Interviewer: The target is the UPF0102 protein DSY50_07810, with this sequence: MLSFTRTLKHDFSGSTVKAGKTGEDLAVQYLLKKKCVILQRNYRRRSGEIDIVVKDGLDLVFVEVKTRRSHSFGTPFEAVSLKKQRQISKVALVYLTEHNFHDQPIRFDVIAISVEGKKAHVELLKNAFEYCG
The starting binder, which serves as the first reference, reads: MDELLREMERVARELRRAGRRHGQKMRATIMLGLVELIVENGKNPGEPIEKFREYLERVLREARSEEIKELIRELLRLLEEFRREWERRRRQ

Computed backbone of the complex, before any changes:
Amino acid sequence: MLSFTRTLKHDFSGSTVKAGKTGEDLAVQYLLKKKCVILQRNYRRRSGEIDIVVKDGLDLVFVEVKTRRSHSFGTPFEAVSLKKQRQISKVALVYLTEHNFHDQPIRFDVIAISVEGKKAHVELLKNAFEYCG
Amino acid sequence: MDELLREMERVARELRRAGRRHGQKMRATIMLGLVELIVENGKNPGEPIEKFREYLERVLREARSEEIKELIRELLRLLEEFRREWERRRRQ
Repeated sequence: MLSFTRTLKHDFSGSTVKAGKTGEDLAVQYLLKKKCVILQRNYRRRSGEIDIVVKDGLDLVFVEVKTRRSHSFGTPFEAVSLKKQRQISKVALVYLTEHNFHDQPIRFDVIAISVEGKKAHVELLKNAFEYCG
Repeated sequence: MDELLREMERVARELRRAGRRHGQKMRATIMLGLVELIVENGKNPGEPIEKFREYLERVLREARSEEIKELIRELLRLLEEFRREWERRRRQ
């Protein structure tokens, strides 16, 4: 009993989901636990926003965070719409030019977070979509 | 210049499709996007052009099919034409 409870808390750096905390905070904790380096949060430009930018080994990763609460636990998250993929792709290009990344391996990931009560399930969808130019 | 960019875009998209068919992920469309963005902002695209060329040459050596190799060679030819045209217009 006690070990199970401690295991659940440690998946999120030992924290329960707090009222007012965003899925983005949970996603950052997940990425840090996976040894990613957080480069930017809430990167905003006229063309749109990227929720999180990280380094994962040699890859520069642009992360979209999707959060839902309720009875939807266990059902698939909707795919990122084509419109959103284009928006994220355009903002990613701006990020690359501003940081002079010309031949950088890049990836677009989705972190899906399902919250039910005080528990959260975090799922990484690696390579969720390709650059959409 | 616009015609060259449109042609490069077409070939880069064909290369991405061919890469998927042969299990090779291609980054040509995003690297072309970087060149286009820099040019649209009135900046010198020389460095991103060189990085794009280096990428294409690397992928050419690693290519699994003749279809992919042909598309890469075409894109390299177009990229060099683009570089020369950009340099010519800048000197005027």
Every structure and every outcome discussed here is computed, a model's judgement of the interface that no experiment has confirmed. The first candidate is L34I + P48A. What happens?

Designer: The modelled interface deteriorates sharply, and the reference stays as it is. In the reference, Leu34 on the binder's second helix packs against the target's Leu93, Leu96 and His102, while Pro48 on the third helix only grazes His102. The model finds no reliable placement for the candidate, so its new contacts can't be read. Both replacements trim or reshape a nonpolar side chain, but nothing shows which one matters.

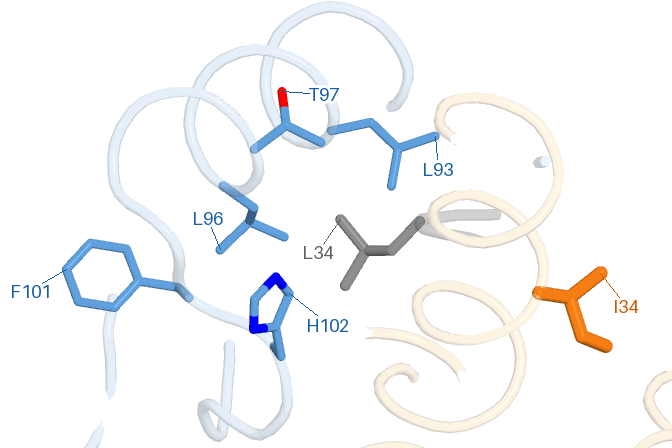
L34I, with the old side chain in gray, the new one in orange and the target's Leu93, Leu96, Thr97, Phe101 and His102 in blue, laid onto the reference's pose. In every panel, a dashed line is a polar contact in that particular model; the text goes by what most predictions agree on, which may be fewer bonds.

Interviewer: Next is K25R + G33F. Lys25 is in the loop between the first two helices, and Gly33 is on helix 2. How does the pair fare?

Designer: It ranks far lower. Lys25 hydrogen-bonds to the target's Asn127, and Gly33 lies lightly against the target's Leu93 and Tyr131. Again the model offers no dependable pose. Arginine keeps the positive charge at 25, so the bulk of phenylalanine where there was no side chain is a plausible culprit, though the pair is never separated.

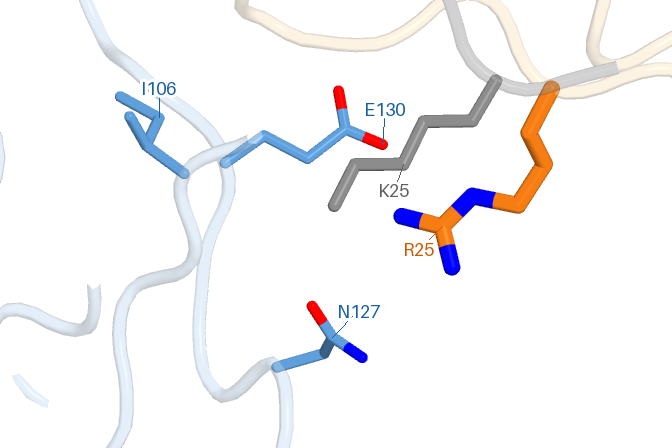
K25R laid onto the reference's pose, with the target's Ile106, Asn127 and Glu130.

Interviewer: The following candidate is T29V + I30V, two neighbours at the start of helix 2. What do the predictions say?

Designer: The modelled interface deteriorates badly. In the reference, Thr29 rests on the target's Tyr131, and Ile30 covers both Ile106 and Tyr131. The candidate has no trustworthy placement, so there are no new contacts to compare. Valine costs position 29 its hydroxyl and position 30 a little reach; either loss could contribute, and the contacts can't decide between them.

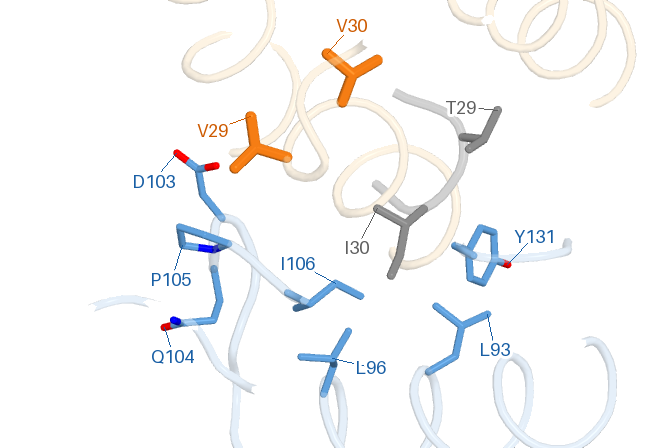
T29V and I30V laid onto the reference's pose, with the target's Leu93, Leu96, Asp103, Gln104, Pro105, Ile106 and Tyr131.

Interviewer: Then comes I38L + N41Q, both further along helix 2. Does the ranking move?

Designer: It ranks higher, so both replacements carry forward into a new reference. Ile38 only brushes the target's Thr97; Leu38 packs firmly against it. Residue 41 has no steady target contact as either asparagine or glutamine. Arg27 loses its hydrogen bond to the backbone of the target's Gln104 along the way. The fuller nonpolar contact at 38 probably helps, but N41Q comes with it and can't be ruled out.

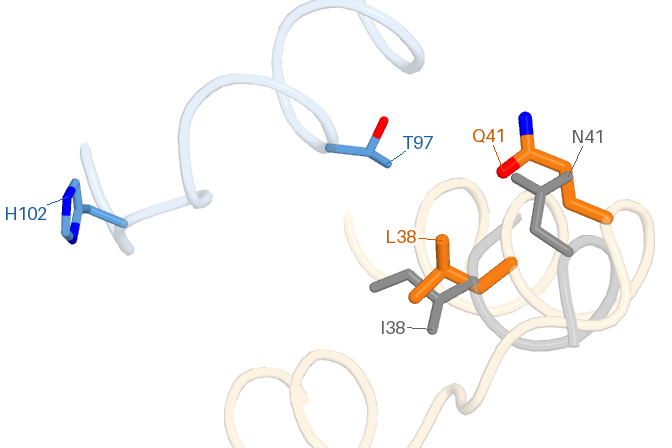
I38L and N41Q beside the target's Thr97 and His102.

Interviewer: With that as the reference, the next candidate is R20Y + R27A. Arg20 is on helix 1 and Arg27 is in the loop. What is the result?

Designer: A steep drop. Each arginine forms a salt bridge in the reference, Arg20 with the target's Glu130 and Arg27 with its Asp103. Neither tyrosine nor alanine carries a charge to replace them, which likely explains much of the loss. The model can't place this candidate confidently, so the share owed to each position stays open.

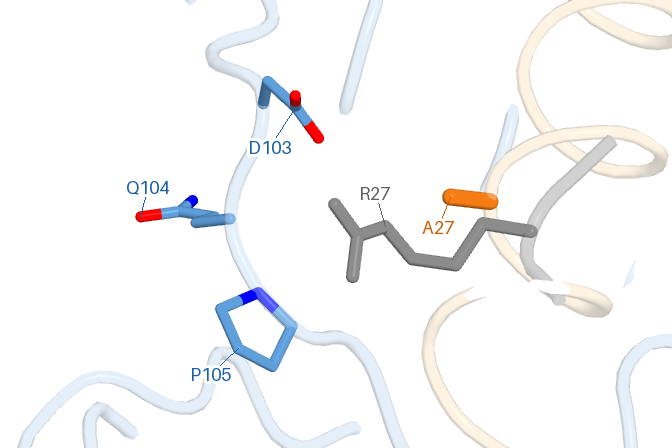
R27A laid onto the reference's pose, with the target's Asp103, Gln104 and Pro105.

Interviewer: K25L + L37V changes the loop lysine again, along with a leucine on helix 2. How does it compare?

Designer: The ranking is essentially unchanged, and the reference is kept. Lys25 gives up its hydrogen bond to the backbone of the target's Ile106, and Leu25 finds no steady partner. Val37 still packs on the target's Leu93 and Thr97, trading Val94 for Lys90. Elsewhere, the binder's Glu40 gains a salt bridge with the target's Lys90, while Arg16 loses one with Glu130. Gains and losses may simply offset each other.

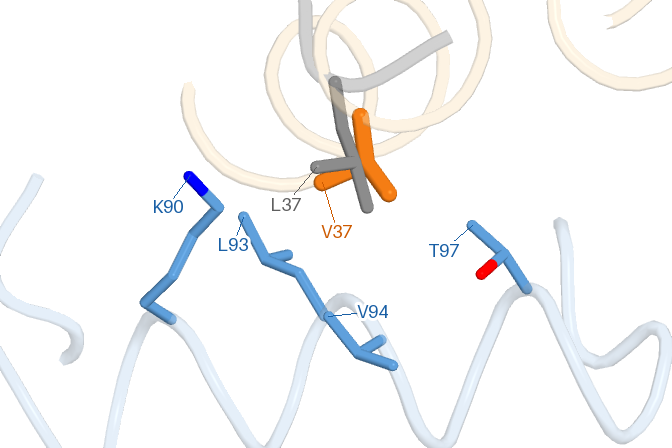
L37V with the target's Lys90, Leu93, Val94 and Thr97.

Interviewer: What about R27Y + Y55M? Tyr55 is on helix 3 and, like Arg27, touches the target's Asp103.

Designer: This ranks far lower. Tyr27 still packs on Asp103 but can't form the salt bridge, and Met55 loses contact with the target altogether. Arg20's salt bridge with the target's Glu130 disappears too. Asp103 is acidic, so losing a positively charged partner is a likely part of the cost, though Y55M weakens the same spot.

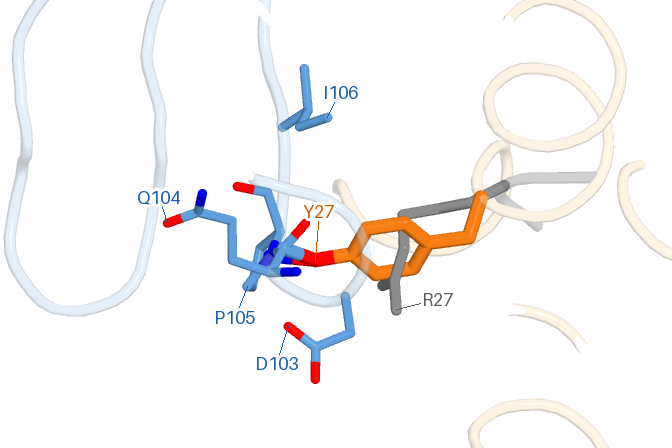
R27Y with the target's Asp103, Gln104, Pro105 and Ile106.

Interviewer: L34A + Y55K returns to two positions already tried. Where does it land?

Designer: Far below the reference. Leu34 packs on the target's Leu93, Leu96 and Phe101; Ala34 manages only light touches on Leu93 and Thr97. Lys55, by contrast, keeps its packing on Asp103 and adds a salt bridge. That gain doesn't rescue the candidate. The small alanine probably leaves the nonpolar patch poorly covered, but the two effects aren't isolated.

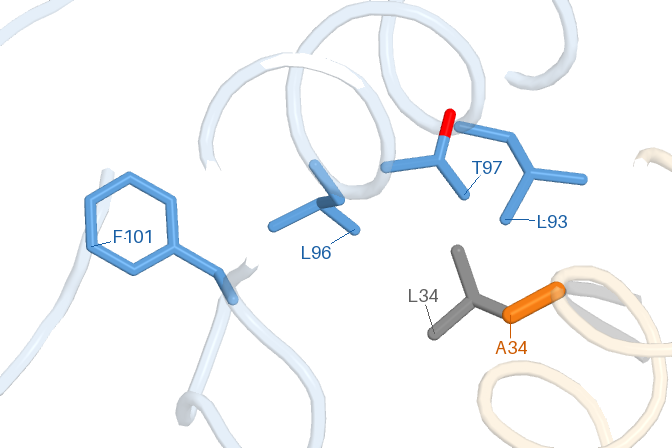
L34A with the target's Leu93, Leu96, Thr97 and Phe101.

Interviewer: Now R27K + L38I, which keeps a positive charge at 27 and puts isoleucine back at 38. What follows?

Designer: The modelled interface deteriorates, though less severely than with alanine or tyrosine at 27. Lys27 keeps the salt bridge with the target's Asp103, and Ile38 still packs on Thr97. What goes missing is Ile30's packing on the target's Leu93 and Leu96. The direct contacts at the two changed positions don't explain the decline.

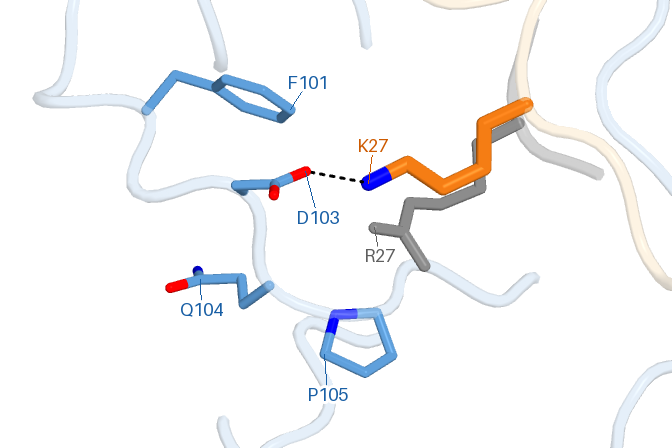
R27K with the target's Phe101, Asp103, Gln104 and Pro105.

Interviewer: G33L + R58K tries another side chain at the glycine and swaps a charged residue on helix 3. The outcome?

Designer: It ranks far lower, with no pose the model stands behind. In the reference, Gly33 sits lightly against the target's Leu93 and Tyr131, and Arg58 forms a salt bridge with Asp103. Lysine preserves the charge at 58, so crowding from leucine at 33 is the more natural suspicion. It remains only that, since the replacements arrive together.

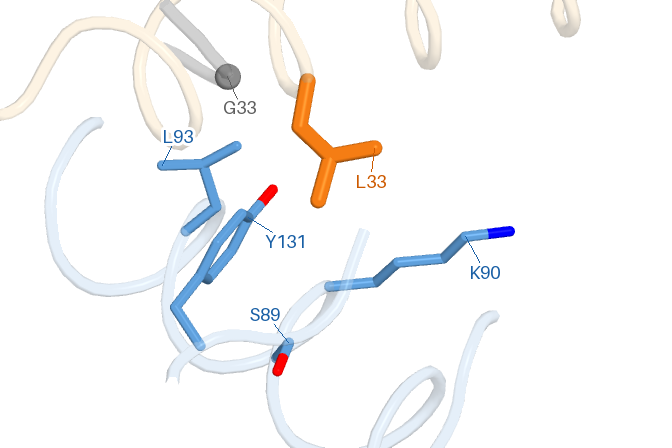
G33L with the target's Ser89, Lys90, Leu93 and Tyr131.

Interviewer: I30V + M31Q pairs neighbours on helix 2. What changes?

Designer: The modelled interface deteriorates heavily, and the whole binder shifts on the target. Val30 keeps Leu93 and Tyr131 but loses the target's Leu96 and Ile106. Met31 packs on Phe101, whereas Gln31 merely skims His102. Arg16 and Arg20 both lose their salt bridges with Glu130, although Lys25 picks one up. Polar glutamine is likely a poor stand-in for methionine against an aromatic ring, but the shift blurs any finer reading.

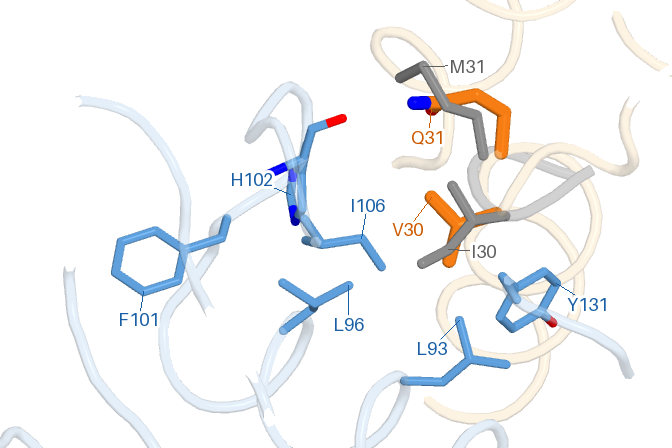
I30V and M31Q with the target's Leu93, Leu96, Phe101, His102, Ile106 and Tyr131.

Interviewer: L34I + E36R brings isoleucine back to position 34, now with a charge reversal at 36. Does that alter the ranking?

Designer: It ranks higher, and both replacements join the reference. Ile34 packs on the target's Leu96 and His102, leaving Leu93 and Phe101. Residue 36 has no steady target contact before or after. Meanwhile Met31 packs on Asp103, and Glu47 and Pro48 both settle on His102. The better cover over His102 may be what counts. L34I also appears in the first candidate, so isoleucine there isn't harmful in every setting.

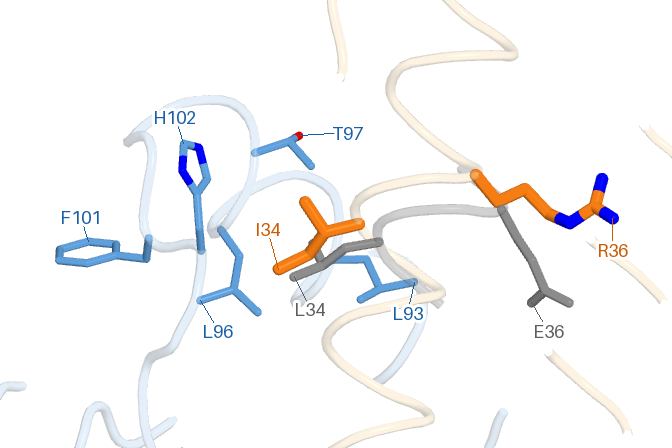
L34I and E36R with the target's Leu93, Leu96, Thr97, Phe101 and His102.

Interviewer: From this new reference, R20N + P48Y. How does it do?

Designer: Much worse in the ranking. Asn20 has no charge and loses the salt bridge with the target's Glu130. Tyr48 still packs on His102, yet Glu47's contact with that histidine and Met31's with Asp103 both vanish. The missing charge at 20 is a reasonable explanation, with P48Y a possible accomplice.

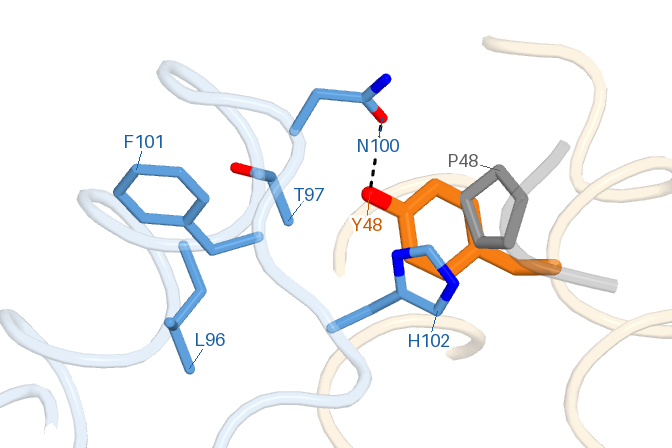
P48Y with the target's Leu96, Thr97, Asn100, Phe101 and His102.

Interviewer: M31Q + I34L puts glutamine at 31 again and restores leucine at 34. What is the verdict?

Designer: A large decline. Gln31 gains a hydrogen bond to the backbone of the target's His102 but gives up Met31's packing on Asp103. Leu34 returns to Leu93 and Leu96 and leaves His102, and Leu38 loses Thr97. One new polar contact seemingly doesn't repay the lost packing.

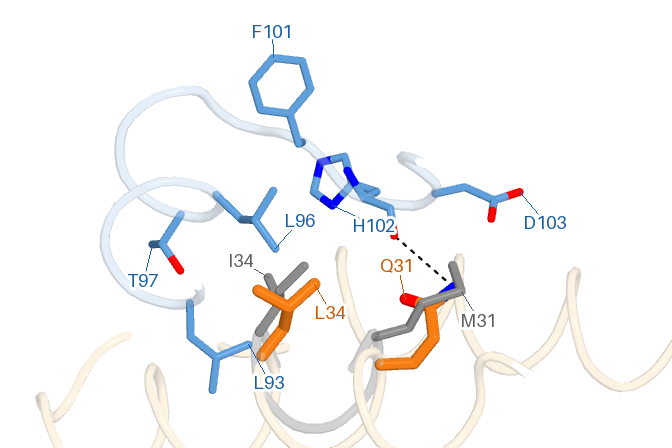
M31Q and I34L with the target's Leu93, Leu96, Thr97, Phe101, His102 and Asp103.

Interviewer: Next, K25R + P48L. Does either position tolerate its new side chain?

Designer: Together they rank far lower. Arg25 makes only faint contact with the target's Asp59, Ile106 and Asn127, much as Lys25 does with Ile106. Leu48 still packs on His102, but Met31, Leu38 and Glu47 lose their contacts with Asp103, Thr97 and His102 respectively. The damage shows up away from the changed residues, and the contacts don't say which replacement sets it off.

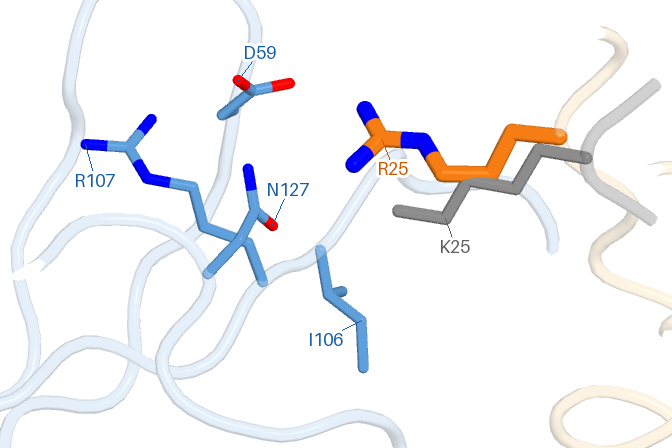
K25R with the target's Asp59, Ile106, Arg107 and Asn127.

Interviewer: L37I + Y55K offers a different branched side chain at 37 and lysine at 55 again. The result?

Designer: It ranks lower, by a moderate margin. Ile37 holds the same target neighbours as Leu37: Leu93, Val94 and Thr97. Lys55 gains a salt bridge with Asp103, but Arg58 loses its own with that same residue. One positive charge may just be displacing another, while Met31 and Lys51 also lose their target contacts.

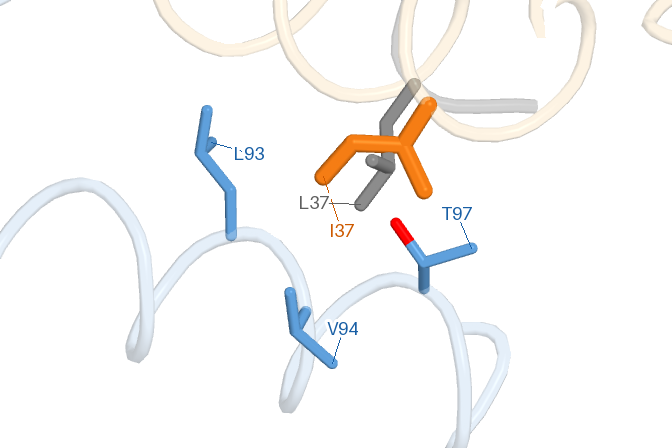
L37I with the target's Leu93, Val94 and Thr97.

Interviewer: M31P + K69R places a proline within helix 2 and a conservative swap on helix 4. What do the predictions show?

Designer: The modelled interface deteriorates severely. Pro31 loses Met31's packing on the target's Asp103, and residue 69 has no steady target contact in either form. Proline generally disrupts a helix when placed inside one, so M31P is the likelier cause, though K69R isn't tested alone.

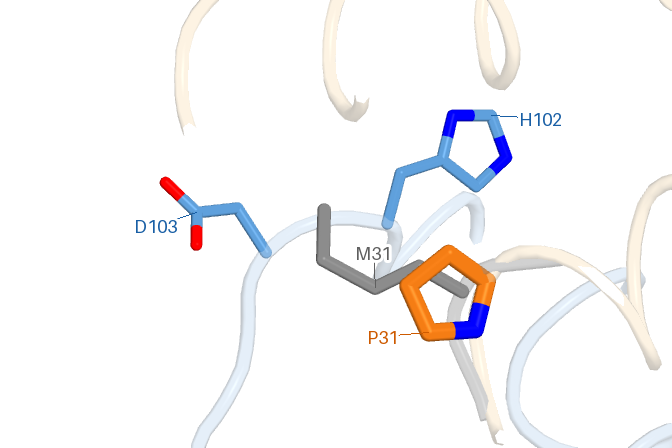
M31P with the target's His102 and Asp103.

Interviewer: Then I34L + E47S, with leucine at 34 once more and a shorter residue on helix 3. Where does it rank?

Designer: Lower than the reference, though not drastically. Leu34 swaps His102 for Leu93 while keeping Leu96, and Ser47 no longer reaches His102. Ile30 regains Leu93 and Leu96, and Lys25 regains its hydrogen bond to the backbone of Ile106. Both replacements draw away from the target's His102, which may outweigh those gains.

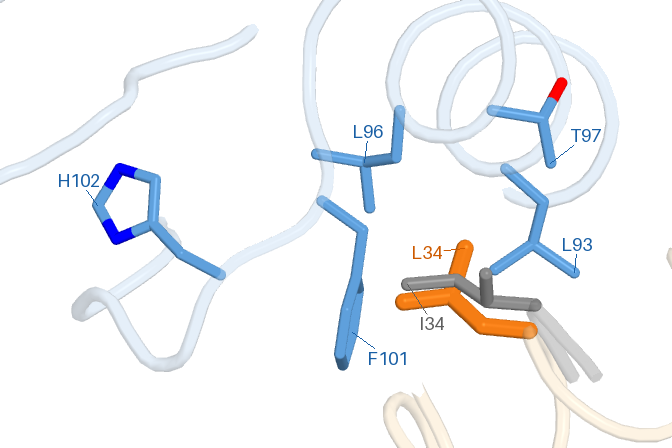
I34L with the target's Leu93, Leu96, Thr97, Phe101 and His102.

Interviewer: And I30V + L32V, two trims on helix 2?

Designer: The modelled interface improves, and both replacements are carried forward. Val30 keeps the packing on the target's Ile106 and Tyr131 that Ile30 has, and residue 32 has no steady target contact in either form. The contacts therefore don't account for the gain, and neither replacement can claim it alone.

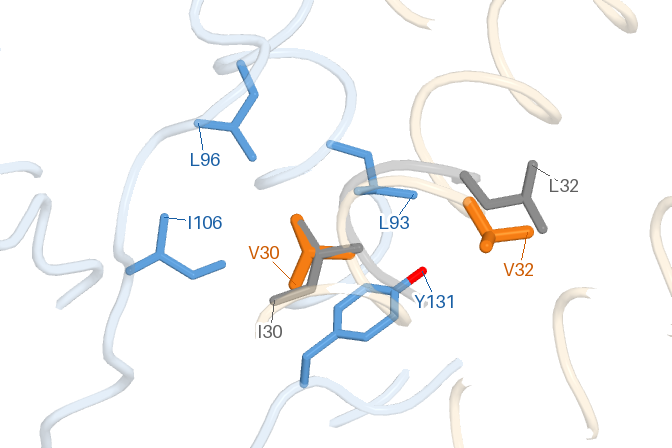
I30V and L32V with the target's Leu93, Leu96, Ile106 and Tyr131.

Interviewer: Which design stands as the overall best, and what does it carry?

Designer: That last candidate does. It combines I30V, L32V, L34I, E36R, I38L and N41Q, and it ranks far higher than the starting design, with a predicted interface the model places confidently.
Its sequence is: MDELLREMERVARELRRAGRRHGQKMRATVMVGIVRLLVEQGKNPGEPIEKFREYLERVLREARSEEIKELIRELLRLLEEFRREWERRRRQ

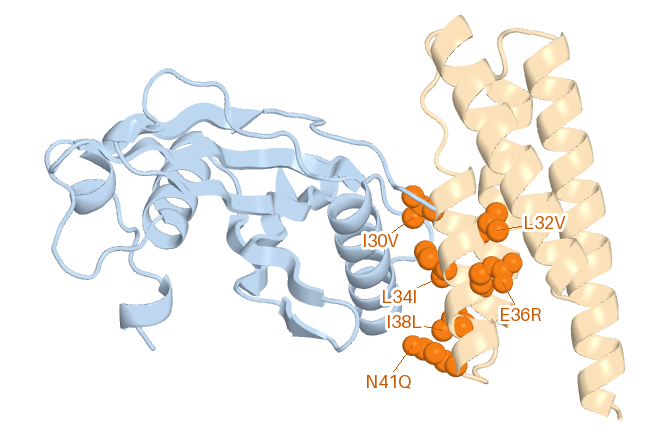
The whole final complex, with the target in pale blue, the binder in pale orange and the side chains that differ from the start as orange spheres.

Interviewer: What, then, does this target want from a binder?

Designer: The predictions favor positive charge at both ends of the contact surface. Arg20 faces the target's Glu130, and both uncharged replacements there accompany large drops. Arg27 faces Asp103: alanine and tyrosine go with large drops, lysine with a smaller one. Arg58 supports the same aspartate. Adding lysine at 55 doesn't help in either attempt, so Tyr55 looks worth keeping.

Between those charges, helix 2 needs nonpolar side chains that fit the target's Leu93, Leu96, Thr97 and His102. Isoleucine suits position 34 in the later background, while alanine looks too small. Leucine at 38 is favored, and 37 accepts leucine or, with little net change, valine. Valine works at 30 in the final design, despite two poor showings in other company. Methionine at 31 outranks glutamine and proline in every pairing tried.

Some positions call for restraint. Filling Gly33 with phenylalanine or leucine coincides with a collapse in rank both times. Replacing Pro48 with alanine, tyrosine or leucine does too, even where contact with His102 survives. Glu47 also covers that histidine, and shortening it to serine goes with a decline. Lys25 is less clear: arginine appears only in poor candidates, yet leucine appears in a neutral one.

All of this keeps its doubt, because every candidate changes two residues at once. The safest reading is to keep the charges opposite Glu130 and Asp103, keep the middle of helix 2 nonpolar and well fitted, and avoid bulk at 33 or a proline at 31. A new contact is no guarantee of a better predicted interface if it costs the packing around it.